Side-chain swaps in a nanobody against a bacterial HMA domain

The target is a bacterial HMA domain-containing protein: MEQSKIVLLEVGGMSCGGCSANVKRILDSRPGVEYSSVDLSGGRAEVGYRPAETGPEALAAALARAGYAASVPPGGGAV

The starting nanobody, numbered sequentially rather than by an antibody scheme: QVQLQESGGGLEQPGGSLRLSCATSGVTVSTYAMGWYRQAPGKQRELVATFGLLGETHYADFVEGRFTISRDNAKNTVYLQMNGLRPEDTAVYYCHALTADYGDRPSENYWGQGTQVTVSS

Predicted structure:
């Protein structure tokens, strides 16, 4: 079975519950997404995905096309 | 070394309950997205439940409110409480620990060896 991956995206442009629901809808509709969770107050989205079908760049691009700036934060935490 | 050890599986009747445990070593469970997956014979492994990096839980639609994932940081352990068991829940259940991808570091991915859950028909 293919390994699952998680990306934690920084997402701009979410100002209300409707915006976070729309972001979740966009992410969940992408091929290869197993789940997403959107943190409105933190401006972040966690996406579980299958790397053979999608990836962090494609997910960020889908959000950007809908008007939500999105980026993968640099690593630098615990190792 | 990272190790995930599942326990708590067994044989149950329909409507019964089981609590699965995933004891971890070599990781701090609060810094990983923890999940439970299952695989029935001849089927693909599928997501059951996650306890995500943001502290939110997610459940597959087939769970229908019957299972609850939880995390005990002090014991470095993740649980899956399974209620209302059905014969279609029969599978090997796997614990999974995953870090997020970062732009300069690949994600880490760890699986346990699995625990068998069997629900009689």

All structures and binding outcomes here are computational predictions, and none has been measured.

The starting nanobody is the first parent, and its CDR3 residue G103 only grazes target V72, P73 and G75. Would G103V help or hurt the predicted interaction? Neither, really, so the parent stays. Valine rests against target V72 and P74 and forms a backbone hydrogen bond with P73, but these extra contacts near the target's tail seem to add little.

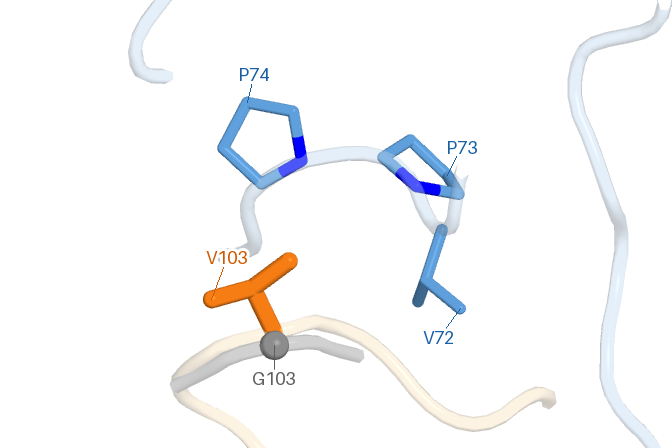
G103V beside target V72, P73 and P74, with the old side chain gray, the new one orange and target residues blue. Throughout, dashed lines are the polar contacts of just the one model drawn; the description keeps to bonds found in a majority of the models.

In CDR2, G52 skims target E46, while L98 in CDR3 lies against target S4, K5 and I6. Should we expect G52A/L98Q to leave binding intact, or change it? The prediction changes for the better, and this candidate becomes the parent. Alanine reaches target Y35, and glutamine keeps leucine's contacts while hydrogen bonding to the K5 backbone. Binder L53 gains target I6, though binder D101 loses its bond to target Y49. A snugger fit may explain the gain, but neither swap can be credited alone.

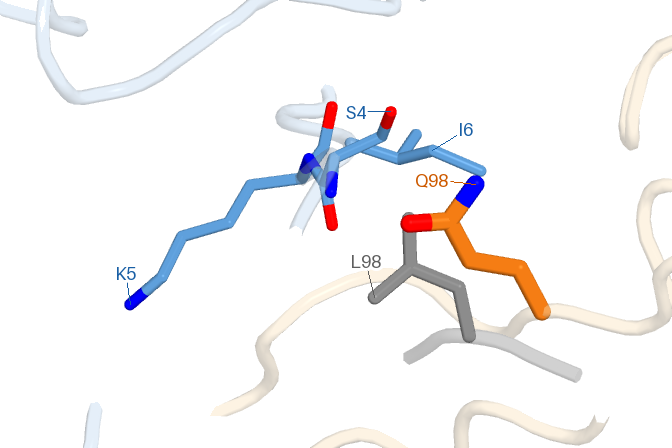
L98Q with target S4, K5 and I6.

L53 in CDR2 leans on target I6 and E46 and hydrogen bonds to E46 through its backbone. Does L53V damage the interface? Yes, predicted binding suffers, and the swap is dropped. No reliable bound structure emerges. Valine is hydrophobic too, but shorter and branched nearer the backbone, so it may fail to span the two target residues.

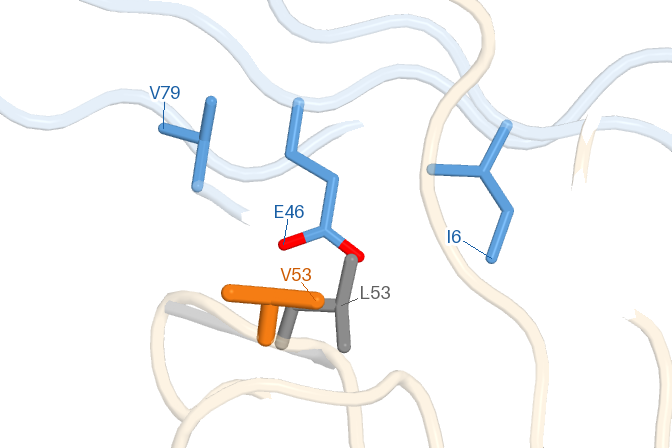
L53V with target I6, E46 and V79.

Binder A52 contacts target Y35, and Q98 lies along target S4 to I6, bonding to the K5 backbone. Would A52H/Q98N help or hurt? It hurts badly in the prediction, and the parent stands. The model cannot place this candidate with confidence. Histidine may crowd a small space, or asparagine may fall short of the target strand.

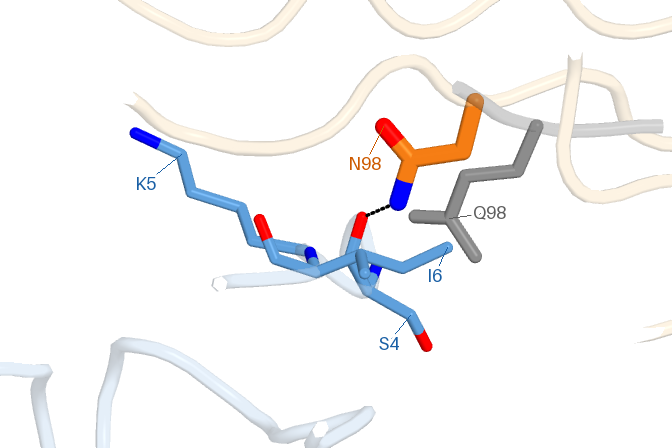
Q98N with target S4, K5 and I6.

A33 in CDR1 brushes target I6, Y35 and E46. H58 in CDR2 rests on target Y35 and S37 and bonds to the S36 backbone. Does A33W/H58D preserve binding or change it? Modelled binding changes for the worse, so both swaps are discarded. With no dependable complex to inspect, tryptophan's bulk and the loss of the histidine ring are both plausible causes.

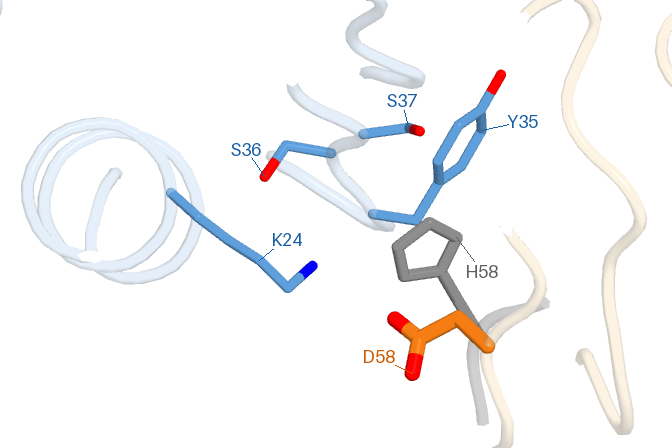
H58D with target K24, Y35, S36 and S37.

D104 in CDR3 has no lasting contact with the target in this parent. Does D104E harm the interface? No, predicted binding holds, and the parent is unchanged. Glutamate finds no partner either, though binder A100 loses touch with target L8. Lengthening an unengaged side chain while keeping its charge probably matters little.

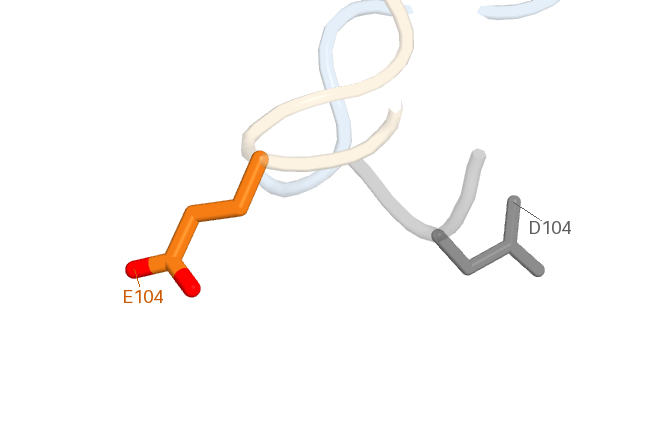
D104E, with the old binder laid onto the new pose and no target residue near enough to draw.

Binder L53 sits against target I6 and E46. Would L53D help or hurt? It is predicted to hurt and is set aside. The binding arrangement becomes uncertain. Aspartate offers little hydrophobic surface to I6 and would bring a negative charge close to the acidic E46.

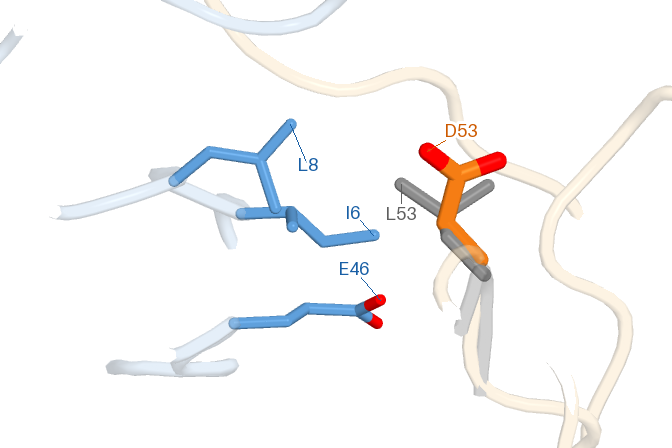
L53D with target I6, L8 and E46.

Binder Q98 touches target S4, K5 and I6 and bonds to the K5 backbone. Should Q98Y leave binding as it is, or alter it? It alters the computed binding for the worse, so glutamine stays. Tyrosine retains only the I6 contact, suggesting that a rigid ring follows this strand less well than a slim, flexible side chain.

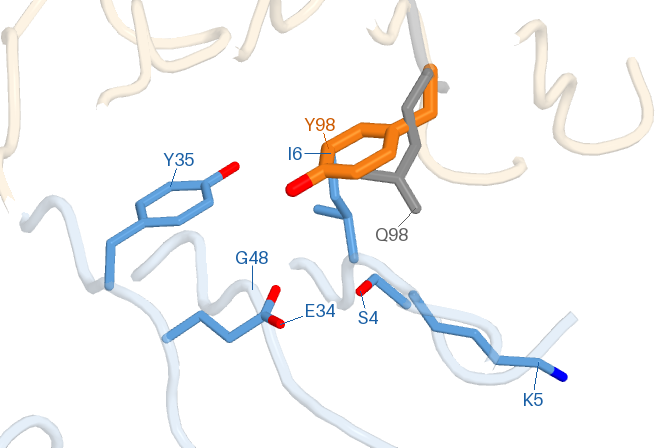
Q98Y with target S4, K5, I6, E34, Y35 and G48.

E56 in CDR2 hydrogen bonds to target S37. Does E56D damage the interface? No, it is predicted to benefit binding, and this candidate is the new parent. Aspartate makes the same bond, while binder A52 eases away from target Y35. The contacts do not explain the gain, though a shorter side chain may give up less freedom in holding S37.

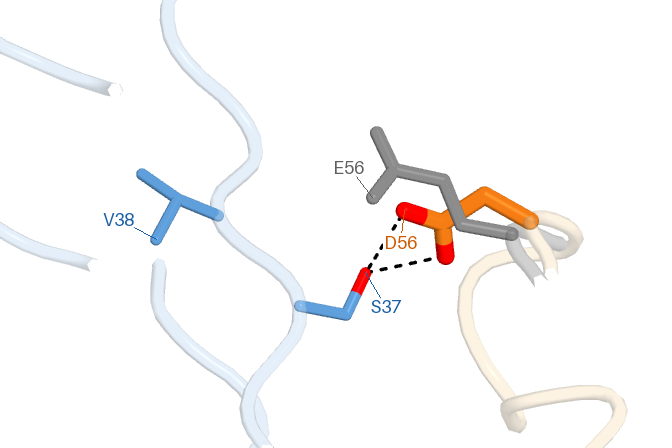
E56D with target S37 and V38.

In CDR3, G103 now shares a backbone hydrogen bond with target G75, and S107 has no steady partner. Would G103Y/S107G help or hurt? Neither, by prediction, so the parent remains. Tyrosine trades the bond for contact with target P73 and P74, glycine stays unengaged, and binder D101 settles against target K5. The target's tail seems to accept different contacts about equally.

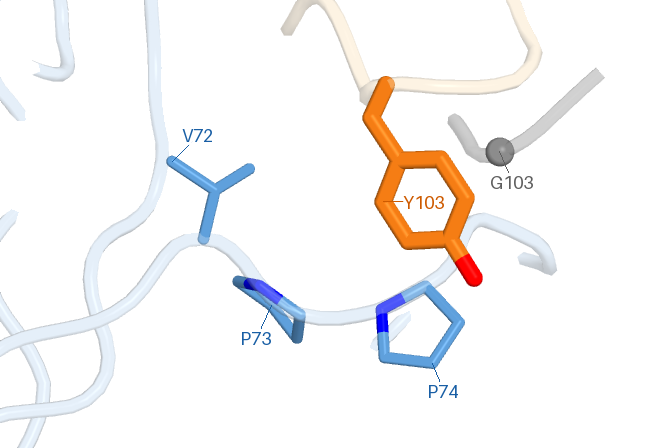
G103Y near target V72, P73 and P74, with the old binder laid onto the new pose.

Binder L53 still bridges target I6 and E46. Should we expect L53F to preserve binding or change it? Predicted binding becomes far worse, and leucine is kept. Phenylalanine holds on to E46, backbone bond included, but touches target L8 in place of I6. Binder Y102 also meets L8. The site apparently needs leucine's shape as well as its hydrophobicity.

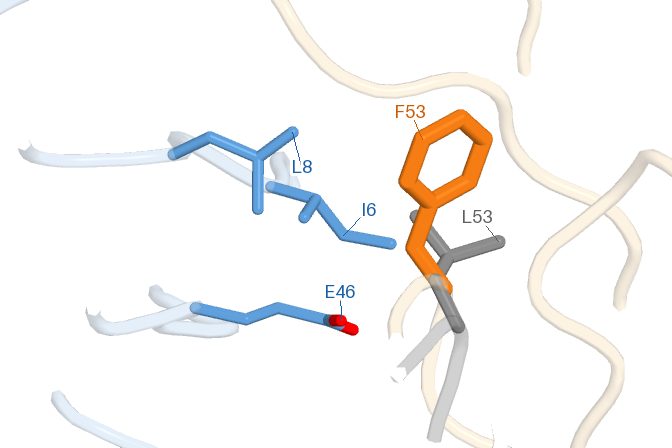
L53F with target I6, L8 and E46.

In the current parent, A52 lies just within reach of target Y35, S37 and E46, and Q98 rests on target K5 and I6. Does A52G/Q98L damage the interface? Yes, severely in the model, and the parent stands. Leucine touches the same residues as glutamine, and glycine only skims E46. Elsewhere, binder H58 loses its hydrogen bond to target K24, and binder D101 its salt bridge to K5. Restoring the starting pair may therefore unsettle the surrounding loops.

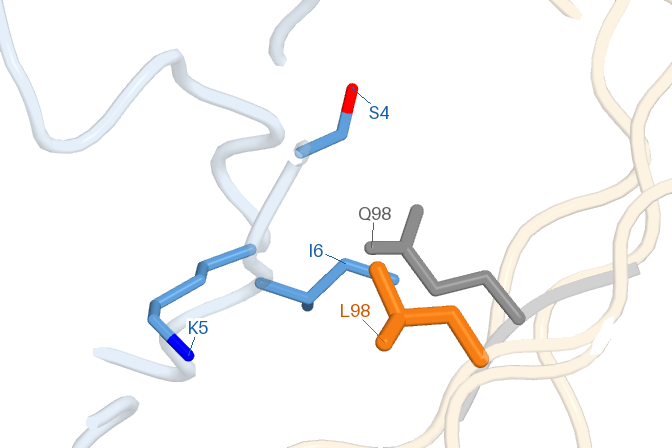
Q98L with target S4, K5 and I6.

Binder G103 has its backbone bond to target G75. Would G103Y alone help or hurt? Neither, in the prediction, and it is not adopted. Tyrosine lies against G75 without the bond. As with valine, new contacts here bring no clear benefit, perhaps because the glycine-rich tail is flexible.

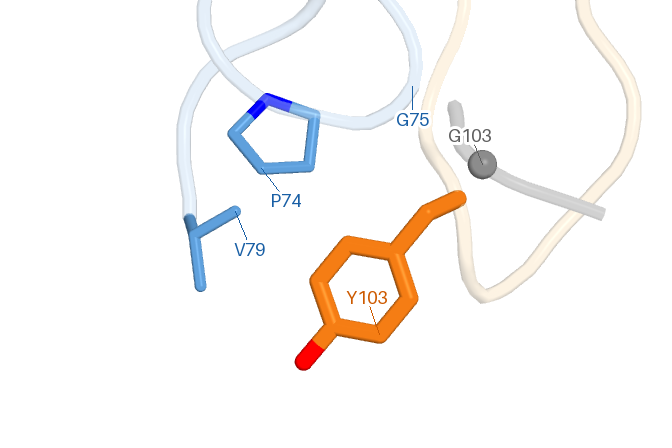
G103Y with target P74, G75 and V79.

Binder L53 contacts both the hydrophobic I6 and the acidic E46 of the target. Would L53K leave binding intact, or change it? The computed change is sharply for the worse, so the parent is retained. No convincing complex is found. Lysine could in principle pair with E46, but its charged tip is probably a poor substitute for leucine's fit against I6.

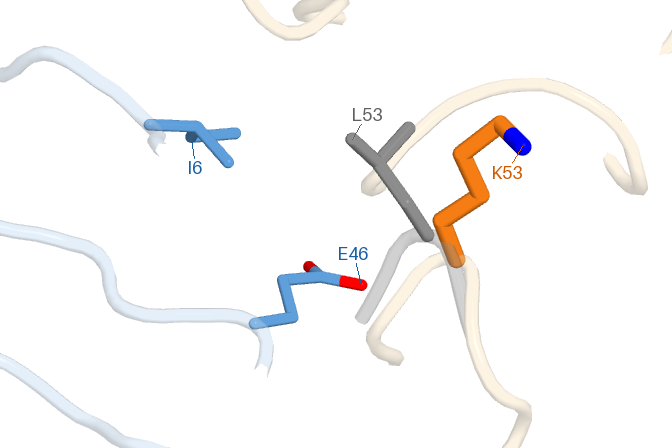
L53K with target I6 and E46.

In CDR3, S107 makes no regular target contact, and N109 hydrogen bonds to the backbone of target S4. Does S107G/N109S harm the interface? No, predicted binding benefits, and this candidate becomes the parent. Neither new residue holds the target steadily, so contacts leave the gain unexplained, and the loop may simply sit more comfortably. S107G made no difference alongside G103Y, which hints at a role for N109S without isolating it.

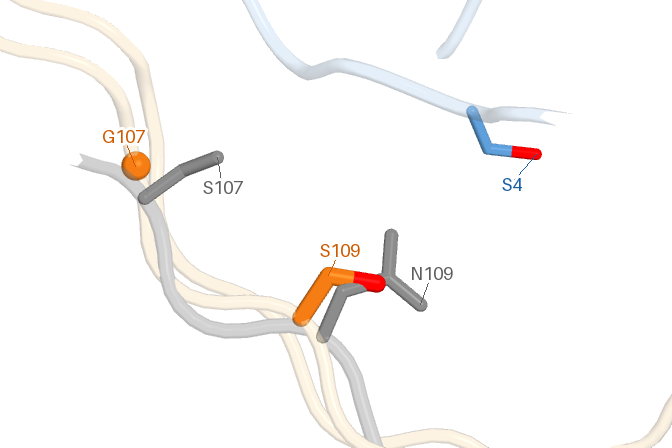
S107G and N109S with target S4.

Binder A33 lightly touches target I6, Y35 and E46, and T50 in CDR2 rests on Y35. Would A33M/T50V help or hurt? The model says neither, and the parent stays. Methionine reaches I6 and Y35, valine keeps Y35, and binder Q98 gains a bond to the target S4 backbone. Flexible methionine and threonine-sized valine appear to fit without improving matters.

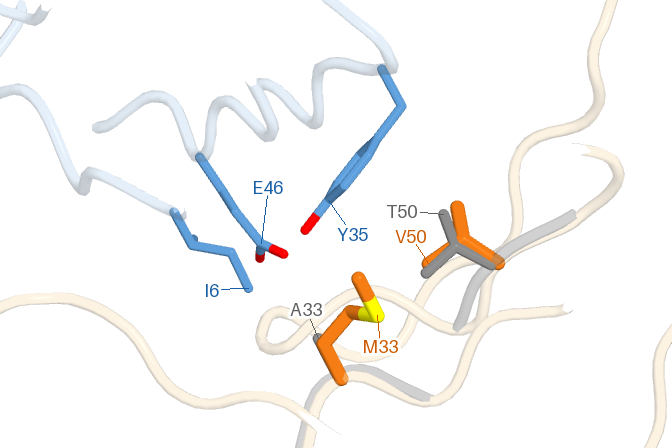
A33M and T50V with target I6, Y35 and E46.

Binder L53 spans target I6 and E46, while D101 in CDR3 forms a salt bridge with target K5 and a backbone hydrogen bond with I6. Does L53W/D101N maintain binding or change it? Predicted binding worsens, and both swaps are dropped. Tryptophan keeps the backbone bond to E46 but, like phenylalanine, moves from I6 to L8. Asparagine touches K5 and bonds to the I6 backbone, yet lacks the charge for a salt bridge. Either loss could be responsible.

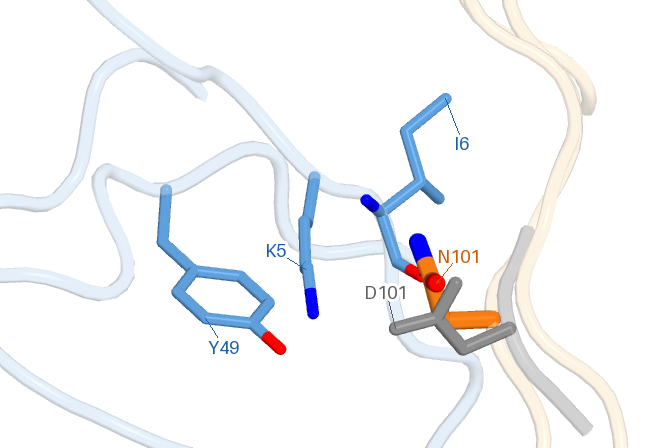
D101N with target K5, I6 and Y49.

Binder D56 hydrogen bonds to target S37, and Q98 now rests on target I6 alone. Does D56E/Q98E damage the interface? Yes, modelled binding suffers, and the parent is kept. E56 still bonds to S37, and E98 touches K5 and I6 and bonds to the I6 backbone, but binder H58 loses target K24. Since D56E undoes an earlier gain, the new charge at 98 need not be the cause.

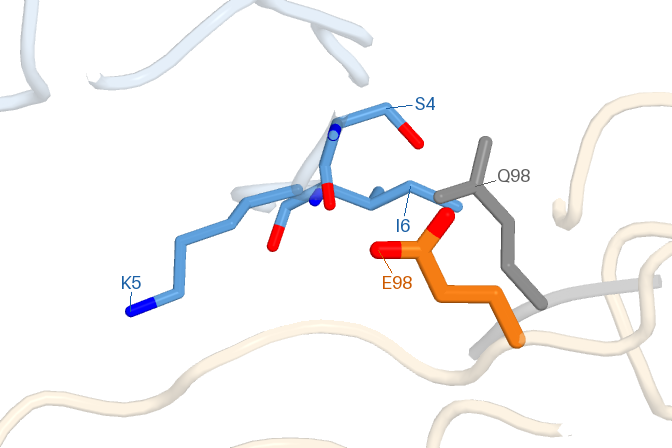
Q98E with target S4, K5 and I6.

The best design carries G52A/E56D/L98Q/S107G/N109S. It is predicted to bind far better than the start, with moderate confidence in the modelled interface.

Its sequence is: QVQLQESGGGLEQPGGSLRLSCATSGVTVSTYAMGWYRQAPGKQRELVATFALLGDTHYADFVEGRFTISRDNAKNTVYLQMNGLRPEDTAVYYCHAQTADYGDRPGESYWGQGTQVTVSS

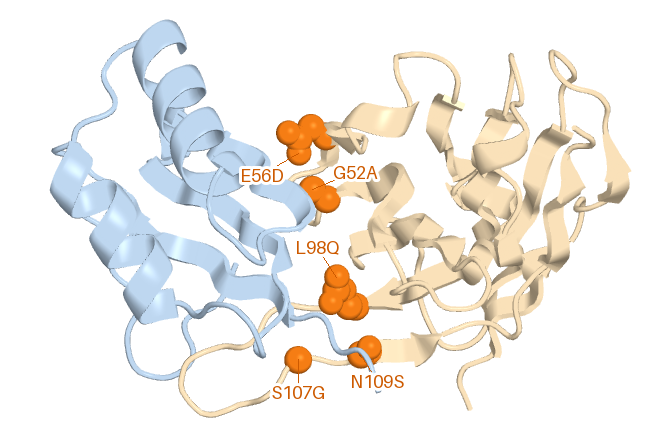
The final complex, with the target pale blue, the binder pale orange and side chains that differ from the start as orange spheres.

The predictions favor a binder that covers two stretches of the target, K5 to L8 and E34 to S37, together with E46. The clearest preference is leucine at binder position 53, against target I6 and E46. Shorter, aromatic and charged replacements are best avoided. Small A52 and slim, polar Q98 are favored as a pair, and tyrosine at 98 is disfavored. At 56, aspartate is preferred to glutamate for bonding to target S37.

The models also support keeping binder H58, which reaches target K24 and Y35 to S37, and acidic D101 beside target K5, although neither was changed alone. Small residues at 107 and 109 are favored together. Binder positions 33 and 50 tolerate methionine and valine, while the swaps tried at 103 and 104 bring no predicted gain. Throughout, the predictions reward a close fit around target I6 more than added bulk or extra contacts.